Mutations in a nanobody against a DUF1033 family protein

The nanobody covered a largely helical surface of a DUF1033 family protein from Planococcaceae, where many acidic side chains lay among aromatic and aliphatic ones. All structures and binding outcomes described here were predicted, not measured.

Target sequence: MEWNWNKTSINLPYSYENLKTLLDTICKKENEFPQVDFCMWCDNLTMAWDEEDLDDQDQLAFGIARDIEAQWDLYWYEFYSHEQLRKMDLTKLEFPPDWFKEFAVELAEK

Starting nanobody: QVQLQESGGGLVQPGGSLRLSCAASGFPVSDDTMSWVRQAPEKGLEWVSTILGGSGRTYYKDSVKGRFTVSRDNAKNTLYLQMNSLKPEDAAQYYCARWQRLRDDPPGIKKILRGQGTQVTVSS

This is the structural model for those sequences.
């Protein structure tokens, strides 16, 4: 299978600090990036770090990024088929308001 | 033909253990990221754990970490979920899932393949 990185508008380097910044930003009403772009940045982080030796802080960030992407992938299948999702503008999809806040709290706890 | 078949569910008391199996056919279980997901009544699908294809690295939702263990046996082409210290909130239909990004899919979705599931019931 050919490996393809996700296209996303978010170009920040992968780090615990940038994950925290993005999570804090996505929780605010002023946030301007699509949630799907953040979820794709998280998926890319997990691919970039898959074979890396991670310290404790980065292991936490990796696990949270994986959980975010997994929940995004699962959530929409409650409402839509794969064929419907292929035809949708995913940039308009939004999680329930408090879901990213829970991840931000988990990440802050170390 | 690609198929996944879950088994090993049943009725167990709180604190008990179960081992779920997922027999895969039509692809090597080691090639793709594989997950366990679950669905309780009136809730959506909930991610439980993942084992990565290449590295075999494992990840768990926080509520099951330390109690559940995902593993695979490549010779039997089978994925496992060992569930210990089961709680009433773990009761659900459990599915193994294969995640596949198709070349023509837009960013932000993956194709999911899952079996029919196996029921885990936890009651005192």
């Amino acid at each position: 299978m050919e490996w393809n990185w996700n296209k996303t508008s978010i170009n920040l380097p992968y780090s615990y600090e940038n994950l925290k910044t993005l999570l804090d930003t996505i929780c605010k009403k002023e946030n301007e990036f699509p949630q799907v772009d953040f979820c794709m940045w998280c998926d890319n982080l997990t691919m970039a770090w898959d074979e890396e030796d991670l310290d404790d802080q980065d292991q936490l960030a990796f696990g949270i990024a994986r959980d975010i992407e997994a929940q995004w992938d699962l959530y929409w299948y409650e409402f839509y088929s794969h064929e419907q999702l292929r035809k949708m503008d995913l940039t308009k999809l939004e999680f329930p308001p408090d879901w990213f806040k829970e991840f931000a709290v988990e990440l802050a706890e170390k | 033909q690609v198929q996944l078949q879950e088994s090993g569910g049943g009725l167990v008391q709180p604190g008990g253990s179960l081992r779920l199996s997922c027999a895969a056919s039509g692809f090597p279980v080691s090639d793709d990221t594989m997950s366990w997901v679950r669905q309780a009544p009136e809730k959506g699908l909930e991610w439980v754990s993942t084992i990565l294809g290449g590295s075999g690295r494992t990840y768990y939702k926080d509520s099951v970490k330390g109690r559940f263990t995902v593993s695979r046996d490549n010779a039997k082409n089978t994925l496992y979920l060992q569930m210990n210290s089961l709680k009433p909130e773990d009761a659900a239909q459990y599915y193994c899932a294969r995640w596949q990004r198709l070349r023509d899919d837009p960013p932000g979705i993956k194709k999911i393949l899952r079996g029919q599931g196996t029921q885990v019931t936890v009651s005192s």

Residues are numbered sequentially along each chain, not by an antibody scheme. In the starting model, binder framework residues V37, L45 and W47 rested on the target helix bearing D67, A70 and L74, while the CDR2 and CDR3 loops reached the surrounding surface. Every mutation was in the binder, and each mutant was built on the running best.

1. The predicted effect of G108M was much stronger binding. Glycine had only grazed the target, whereas methionine packed against target C39, M40, D43 and W72, and its backbone hydrogen-bonded to N6 and D43. The flexible, nonpolar side chain probably filled a hollow that glycine left empty. G108M was carried forward.

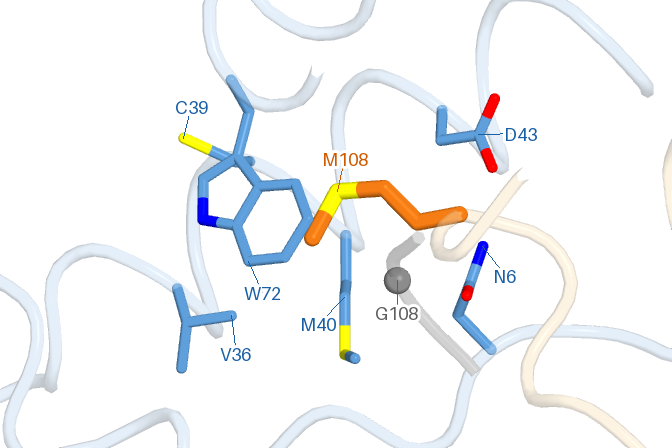
G108M near target C39, M40, D43 and W72, with the old binder laid onto the new pose, the old residue gray, the new one orange and target residues blue. Only one of the repeated predictions is pictured each time, with dashes for its possible hydrogen bonds; the text goes by what most predictions agree on, which may be fewer bonds.

2. M108Y+K110R+K111L was predicted to be a large regression from the running best. Beforehand, binder M108 had occupied its hollow, K110 had formed salt bridges with target D43, E69 and D73, and K111 had brushed target Y77. The mutant could not be placed reliably on the target, so its contacts offered no explanation. It was discarded.

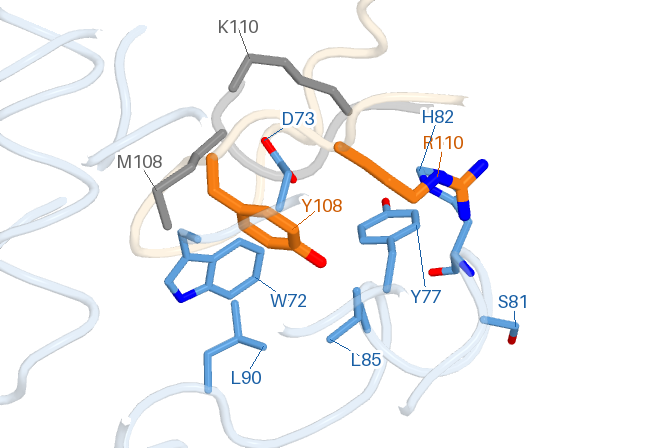
M108Y and K110R laid onto the earlier pose, near target W72, D73 and Y77.

3. Against the running best, Y59E was computed to bind better. Tyrosine had hydrogen-bonded to the backbone of target E51. Glutamate bonded to target Q59 instead and kept the packing on F62, suggesting that this CDR2 position did not need a ring. Y59E was retained.

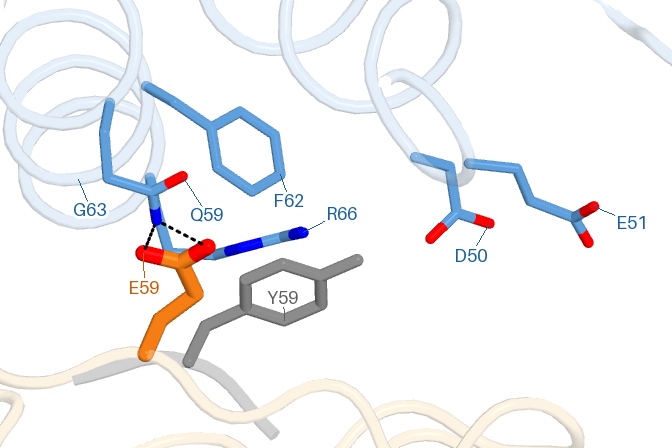
Y59E beside target E51, Q59, F62 and R66.

4. With R103Y+P107Y+K110R, modelled binding came out far weaker than for the running best. Binder Y103 gained packing on target N4, but Y107 left proline's place on the target loop N4 to N6 for K7, V36, M40 and L90. R110 lost the salt bridge to target D43 and lay near the like-charged R66. Either disturbance could have been costly, and none of the mutations was kept.

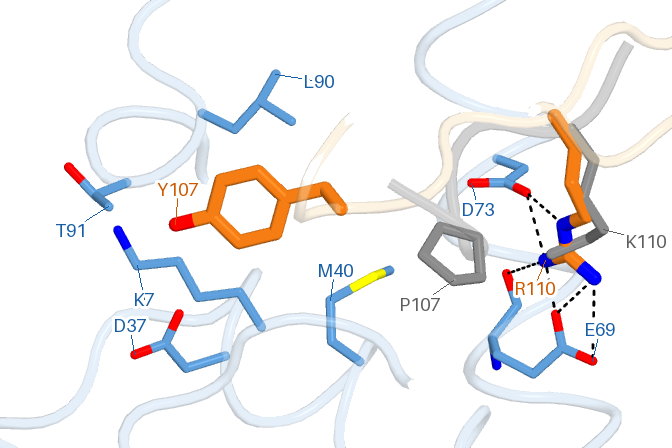
K110R and P107Y among target K7, M40, E69, D73 and L90.

5. R103P+D104G+K110R appeared highly detrimental to predicted binding and was dropped. Binder positions 103 and 104 gave up only faint contacts with target N4 and R86. Arginine at 110 again kept the bridges to target E69 and D73, missed D43 and sat near R66. Its broad guanidinium group may have fitted the acidic cluster less well than lysine's compact tip, although it was not tested alone.

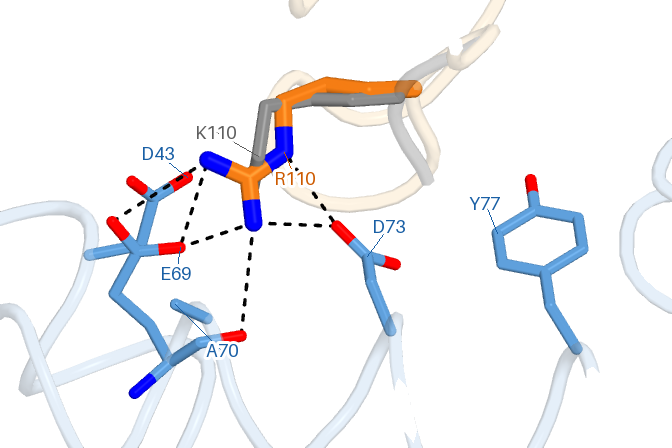
K110R beside target D43, E69, D73 and Y77.

6. R103P alone was expected to make binding neither stronger nor weaker. Proline, like arginine, scarcely reached target N4. This pointed to D104G, K110R or the combination as the source of the loss in mutant 5. The running best kept R103.

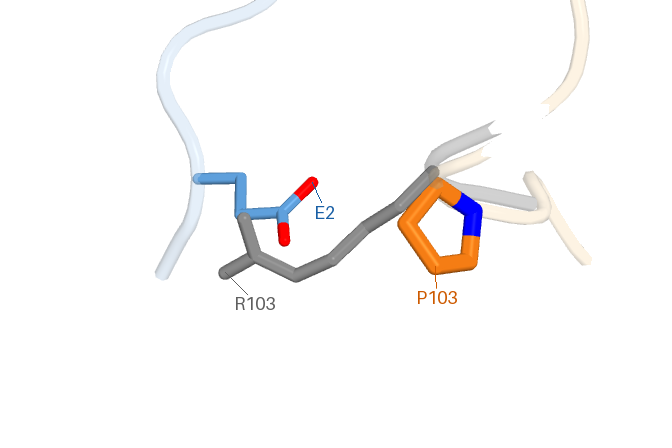
R103P with target E2.

7. W99Y was a predicted step down from the running best. Tryptophan had lain across target A70, D73 and L74, while tyrosine only skimmed the last two. The smaller ring presumably could not cover this stretch of helix, and W99 stayed.

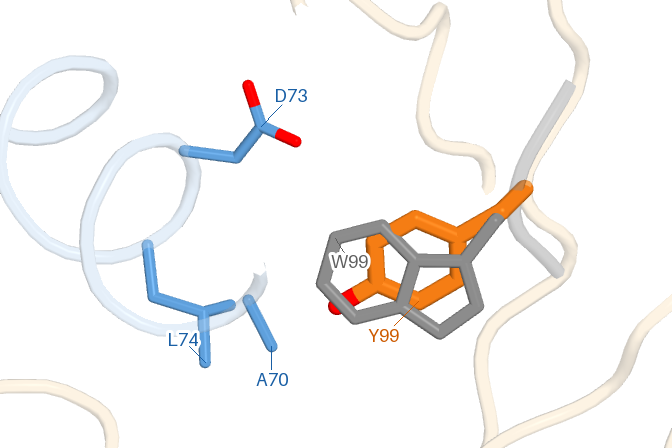
W99Y over target A70, D73 and L74.

8. Compared with the running best, M108Y was computed to bind worse. Tyrosine still packed on target M40 but lost the packing on C39, D43 and W72, along with the backbone hydrogen bonds. A rigid ring with a polar tip seemed unable to settle where methionine could bend to fit. M108 was kept.

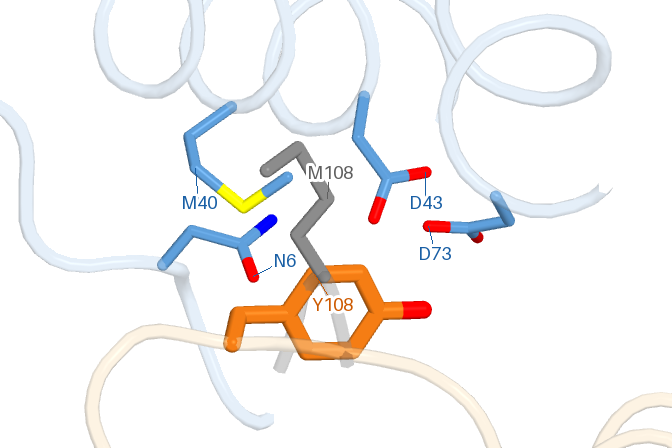
M108Y near target N6, M40, D43 and D73, with the old binder laid onto the new pose.

9. With T33D+L52A+E59V, predicted binding came out stronger than for the running best. In CDR1, where threonine had lacked a steady partner, D33 formed a salt bridge with target R66. V59 gave up the hydrogen bond to target Q59 but packed on R66 as well as F62, and position 52 remained marginal. Target R66 thus gained both a countercharge and a nonpolar neighbor, a plausible benefit that could not be assigned to one mutation. All three were carried forward.

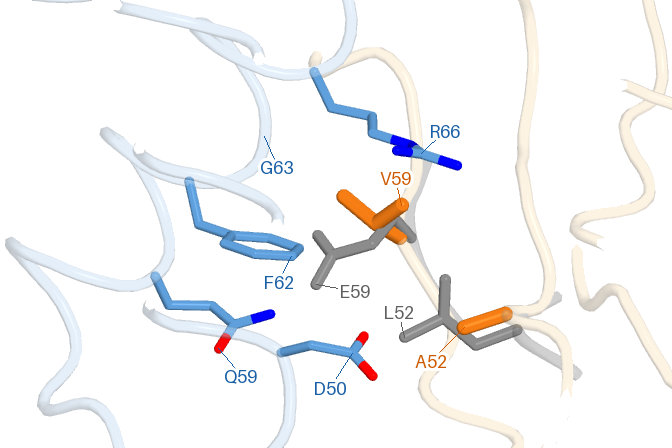
E59V and L52A near target D50, Q59, F62 and R66.

10. S55R appeared inconsequential for modelled binding. Serine's hydrogen bond to target D50 was exchanged for packing and a salt bridge with the adjacent E51. The two arrangements were perhaps of similar worth, and S55 remained.

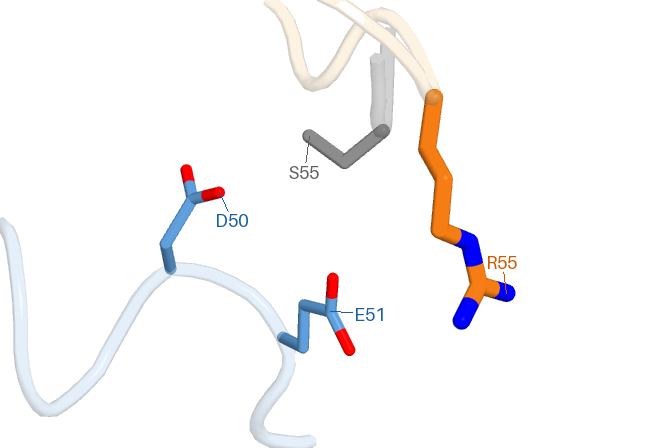
S55R beside target D50 and E51.

11. The expected effect of I109W was weaker binding. Isoleucine had nestled among target W72, L85 and L90, whereas tryptophan lay against H82 and R86. The indole was probably too large for that hydrophobic recess, and the mutation was not adopted.

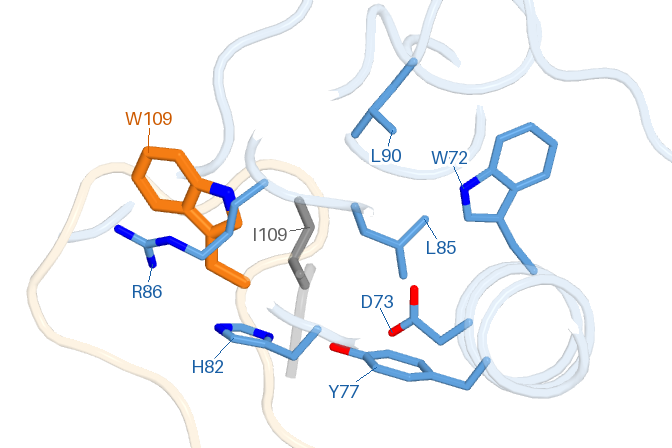
I109W among target W72, H82, L85, R86 and L90.

12. D33N+D105S+M108Y fell far behind the running best in predicted binding. Removing the binder's negative charges cost the salt bridges to target R66 and R86, and S105 also lacked the hydrogen bond to target H82. Y108 lay outside the methionine site, against target K7. Since M108Y alone had done less harm on an earlier design, the lost charge pairs may have added to the damage. The mutant was set aside.

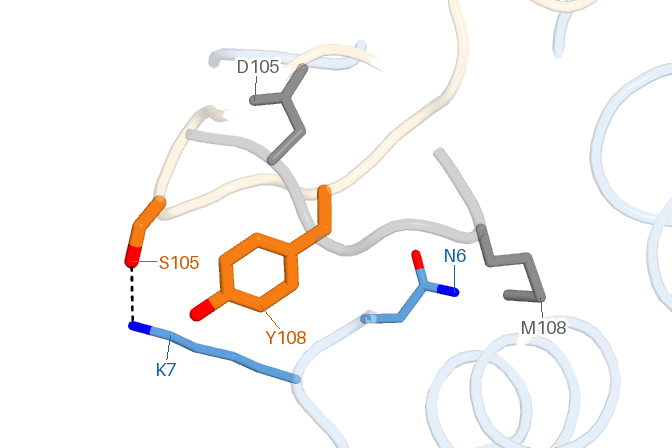
M108Y and D105S with target N6 and K7, the old binder laid onto the new pose.

13. Relative to the running best, S55A+P107A+K111L was computed to bind worse and was not kept. A55 traded a hydrogen bond to target D50 for packing on E51, and L111 reached target H82. Of proline's target partners N4, W5, N6 and M47, A107 held only N6, while neighboring binder M108 slipped off target C39 and M40. Proline's rigidity may have helped to seat the methionine, though this mutant did not isolate it.

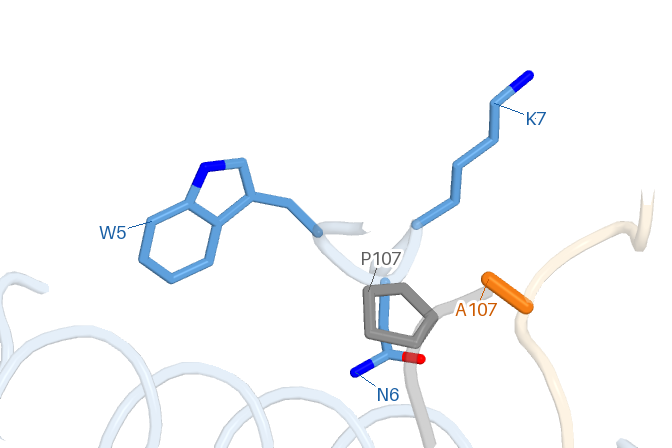
P107A beside target W5, N6 and K7, with the old binder laid onto the new pose.

14. With V59Y+P107H+M108R, modelled binding came out much weaker than for the running best. Y59 preserved valine's packing and added a hydrogen bond to target D50, but H107 contacted only target N6 and K7. R108 paired with target D37 and packed on V36 and M40, abandoning C39, D43 and W72. The new polar contacts apparently could not repay the displaced CDR3 packing, and the running best stood.

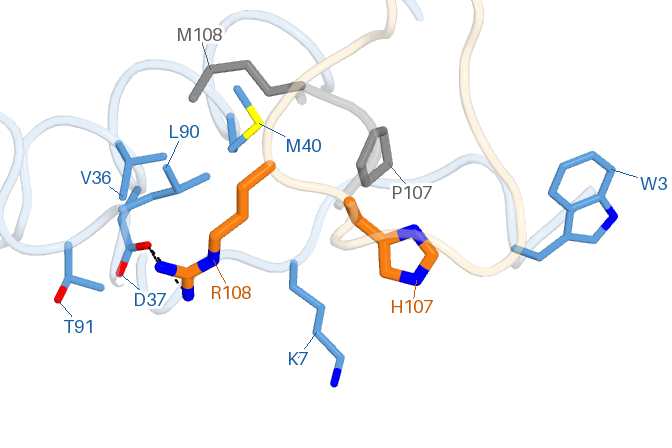
M108R and P107H near target K7, V36, D37 and M40, with the old binder laid onto the new pose.

15. T50V+S55L+K110Y appeared severely detrimental to predicted binding. V50 lost threonine's packing on target R66, and L55 lost serine's hydrogen bond to target D50. Y110 offered only a hydrogen bond to target D43, where lysine had bridged the whole acidic cluster. Leaving those carboxylates without lysine's charge was a likely but unproven cause. The mutant was discarded.

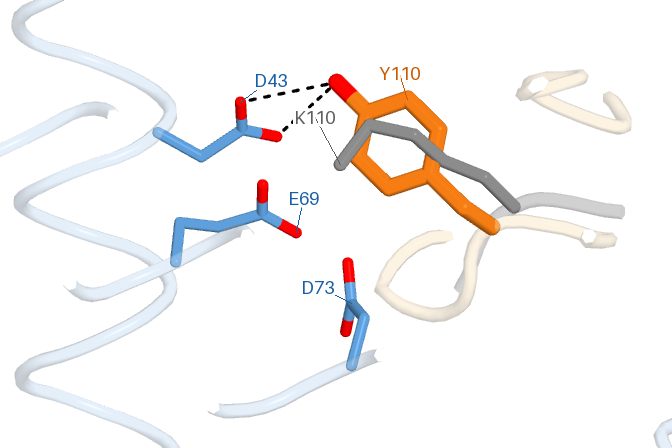
K110Y facing target D43, E69 and D73.

16. I112F was expected to leave binding strength about where it was. Both side chains packed on target Y77, with phenylalanine contacting L74 in place of D73. The site seemed to accept either hydrophobic shape, and I112 was retained.

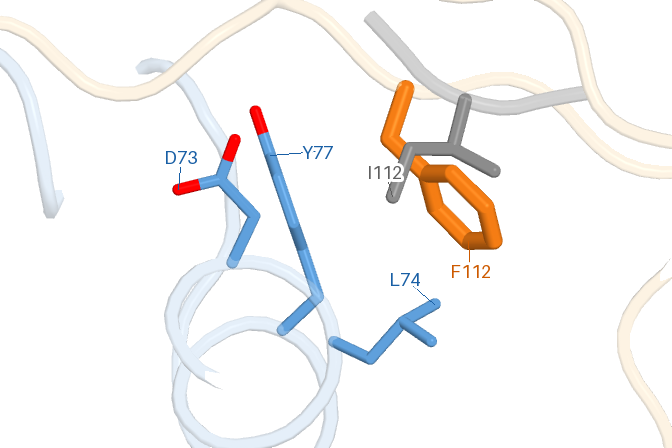
I112F beside target D73, L74 and Y77.

17. D104L was a predicted regression from the running best and was not adopted. Aspartate had only brushed target R86 and leucine found no steady partner, so direct contacts explained little. Nearby, binder D105 lost its hydrogen bond to target H82 and P107 lost target N4 and W5, hinting that D104 helped to shape the loop.

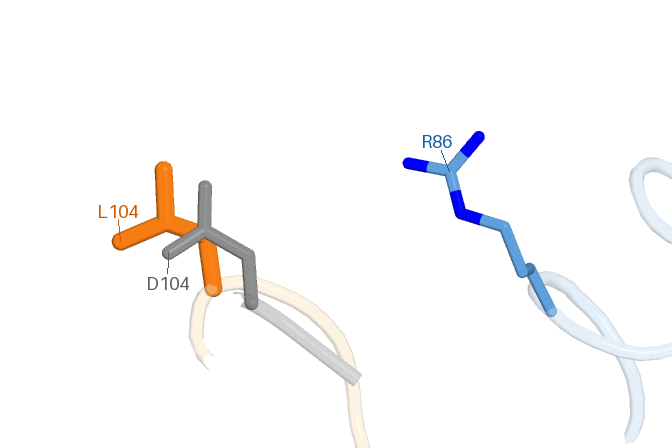
D104L with target R86.

The best design overall was mutant 9, which differed from the start by T33D+L52A+Y59V+G108M. It was predicted to bind far better than the start, with a confidently modelled interface.

Final nanobody: QVQLQESGGGLVQPGGSLRLSCAASGFPVSDDDMSWVRQAPEKGLEWVSTIAGGSGRTVYKDSVKGRFTVSRDNAKNTLYLQMNSLKPEDAAQYYCARWQRLRDDPPMIKKILRGQGTQVTVSS

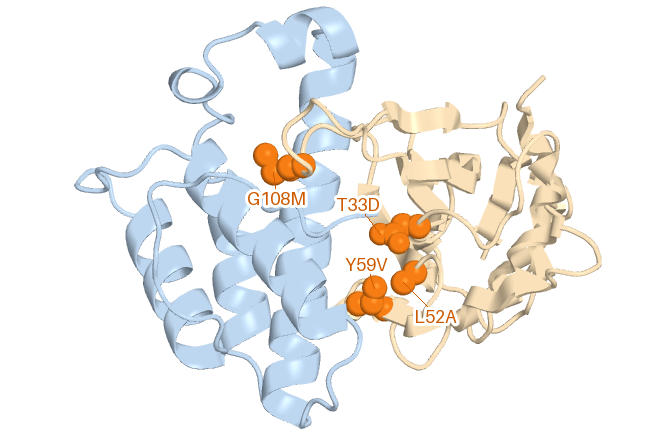
The final complex, with the target pale blue, the binder pale orange and the side chains that differ from the start as orange spheres.

The predictions favored a binder anchored by CDR3 positions 107 to 110: proline against the target's N-terminal loop, flexible methionine between target M40 and W72, compact isoleucine against target L85 and L90, and lysine among target D43, E69 and D73. They also favored tryptophan at binder 99 to cover the helix and aspartate at 104, perhaps for loop shape. Single mutations supported the choices at 99, 104, 108 and 109, whereas the case for P107 and K110 rested on combined mutants, as did that for pairing binder D33 and D105 with target R66 and R86. At binder 59, a side chain smaller than tyrosine sufficed to pack on target F62, and binder 55, 103 and 112 each tolerated a substitution. The changes to avoid, by these predictions, were an empty site at 108, bulky rings at 107 to 109, a smaller ring at 99, and replacement of the lysine or aspartates facing the target's charges.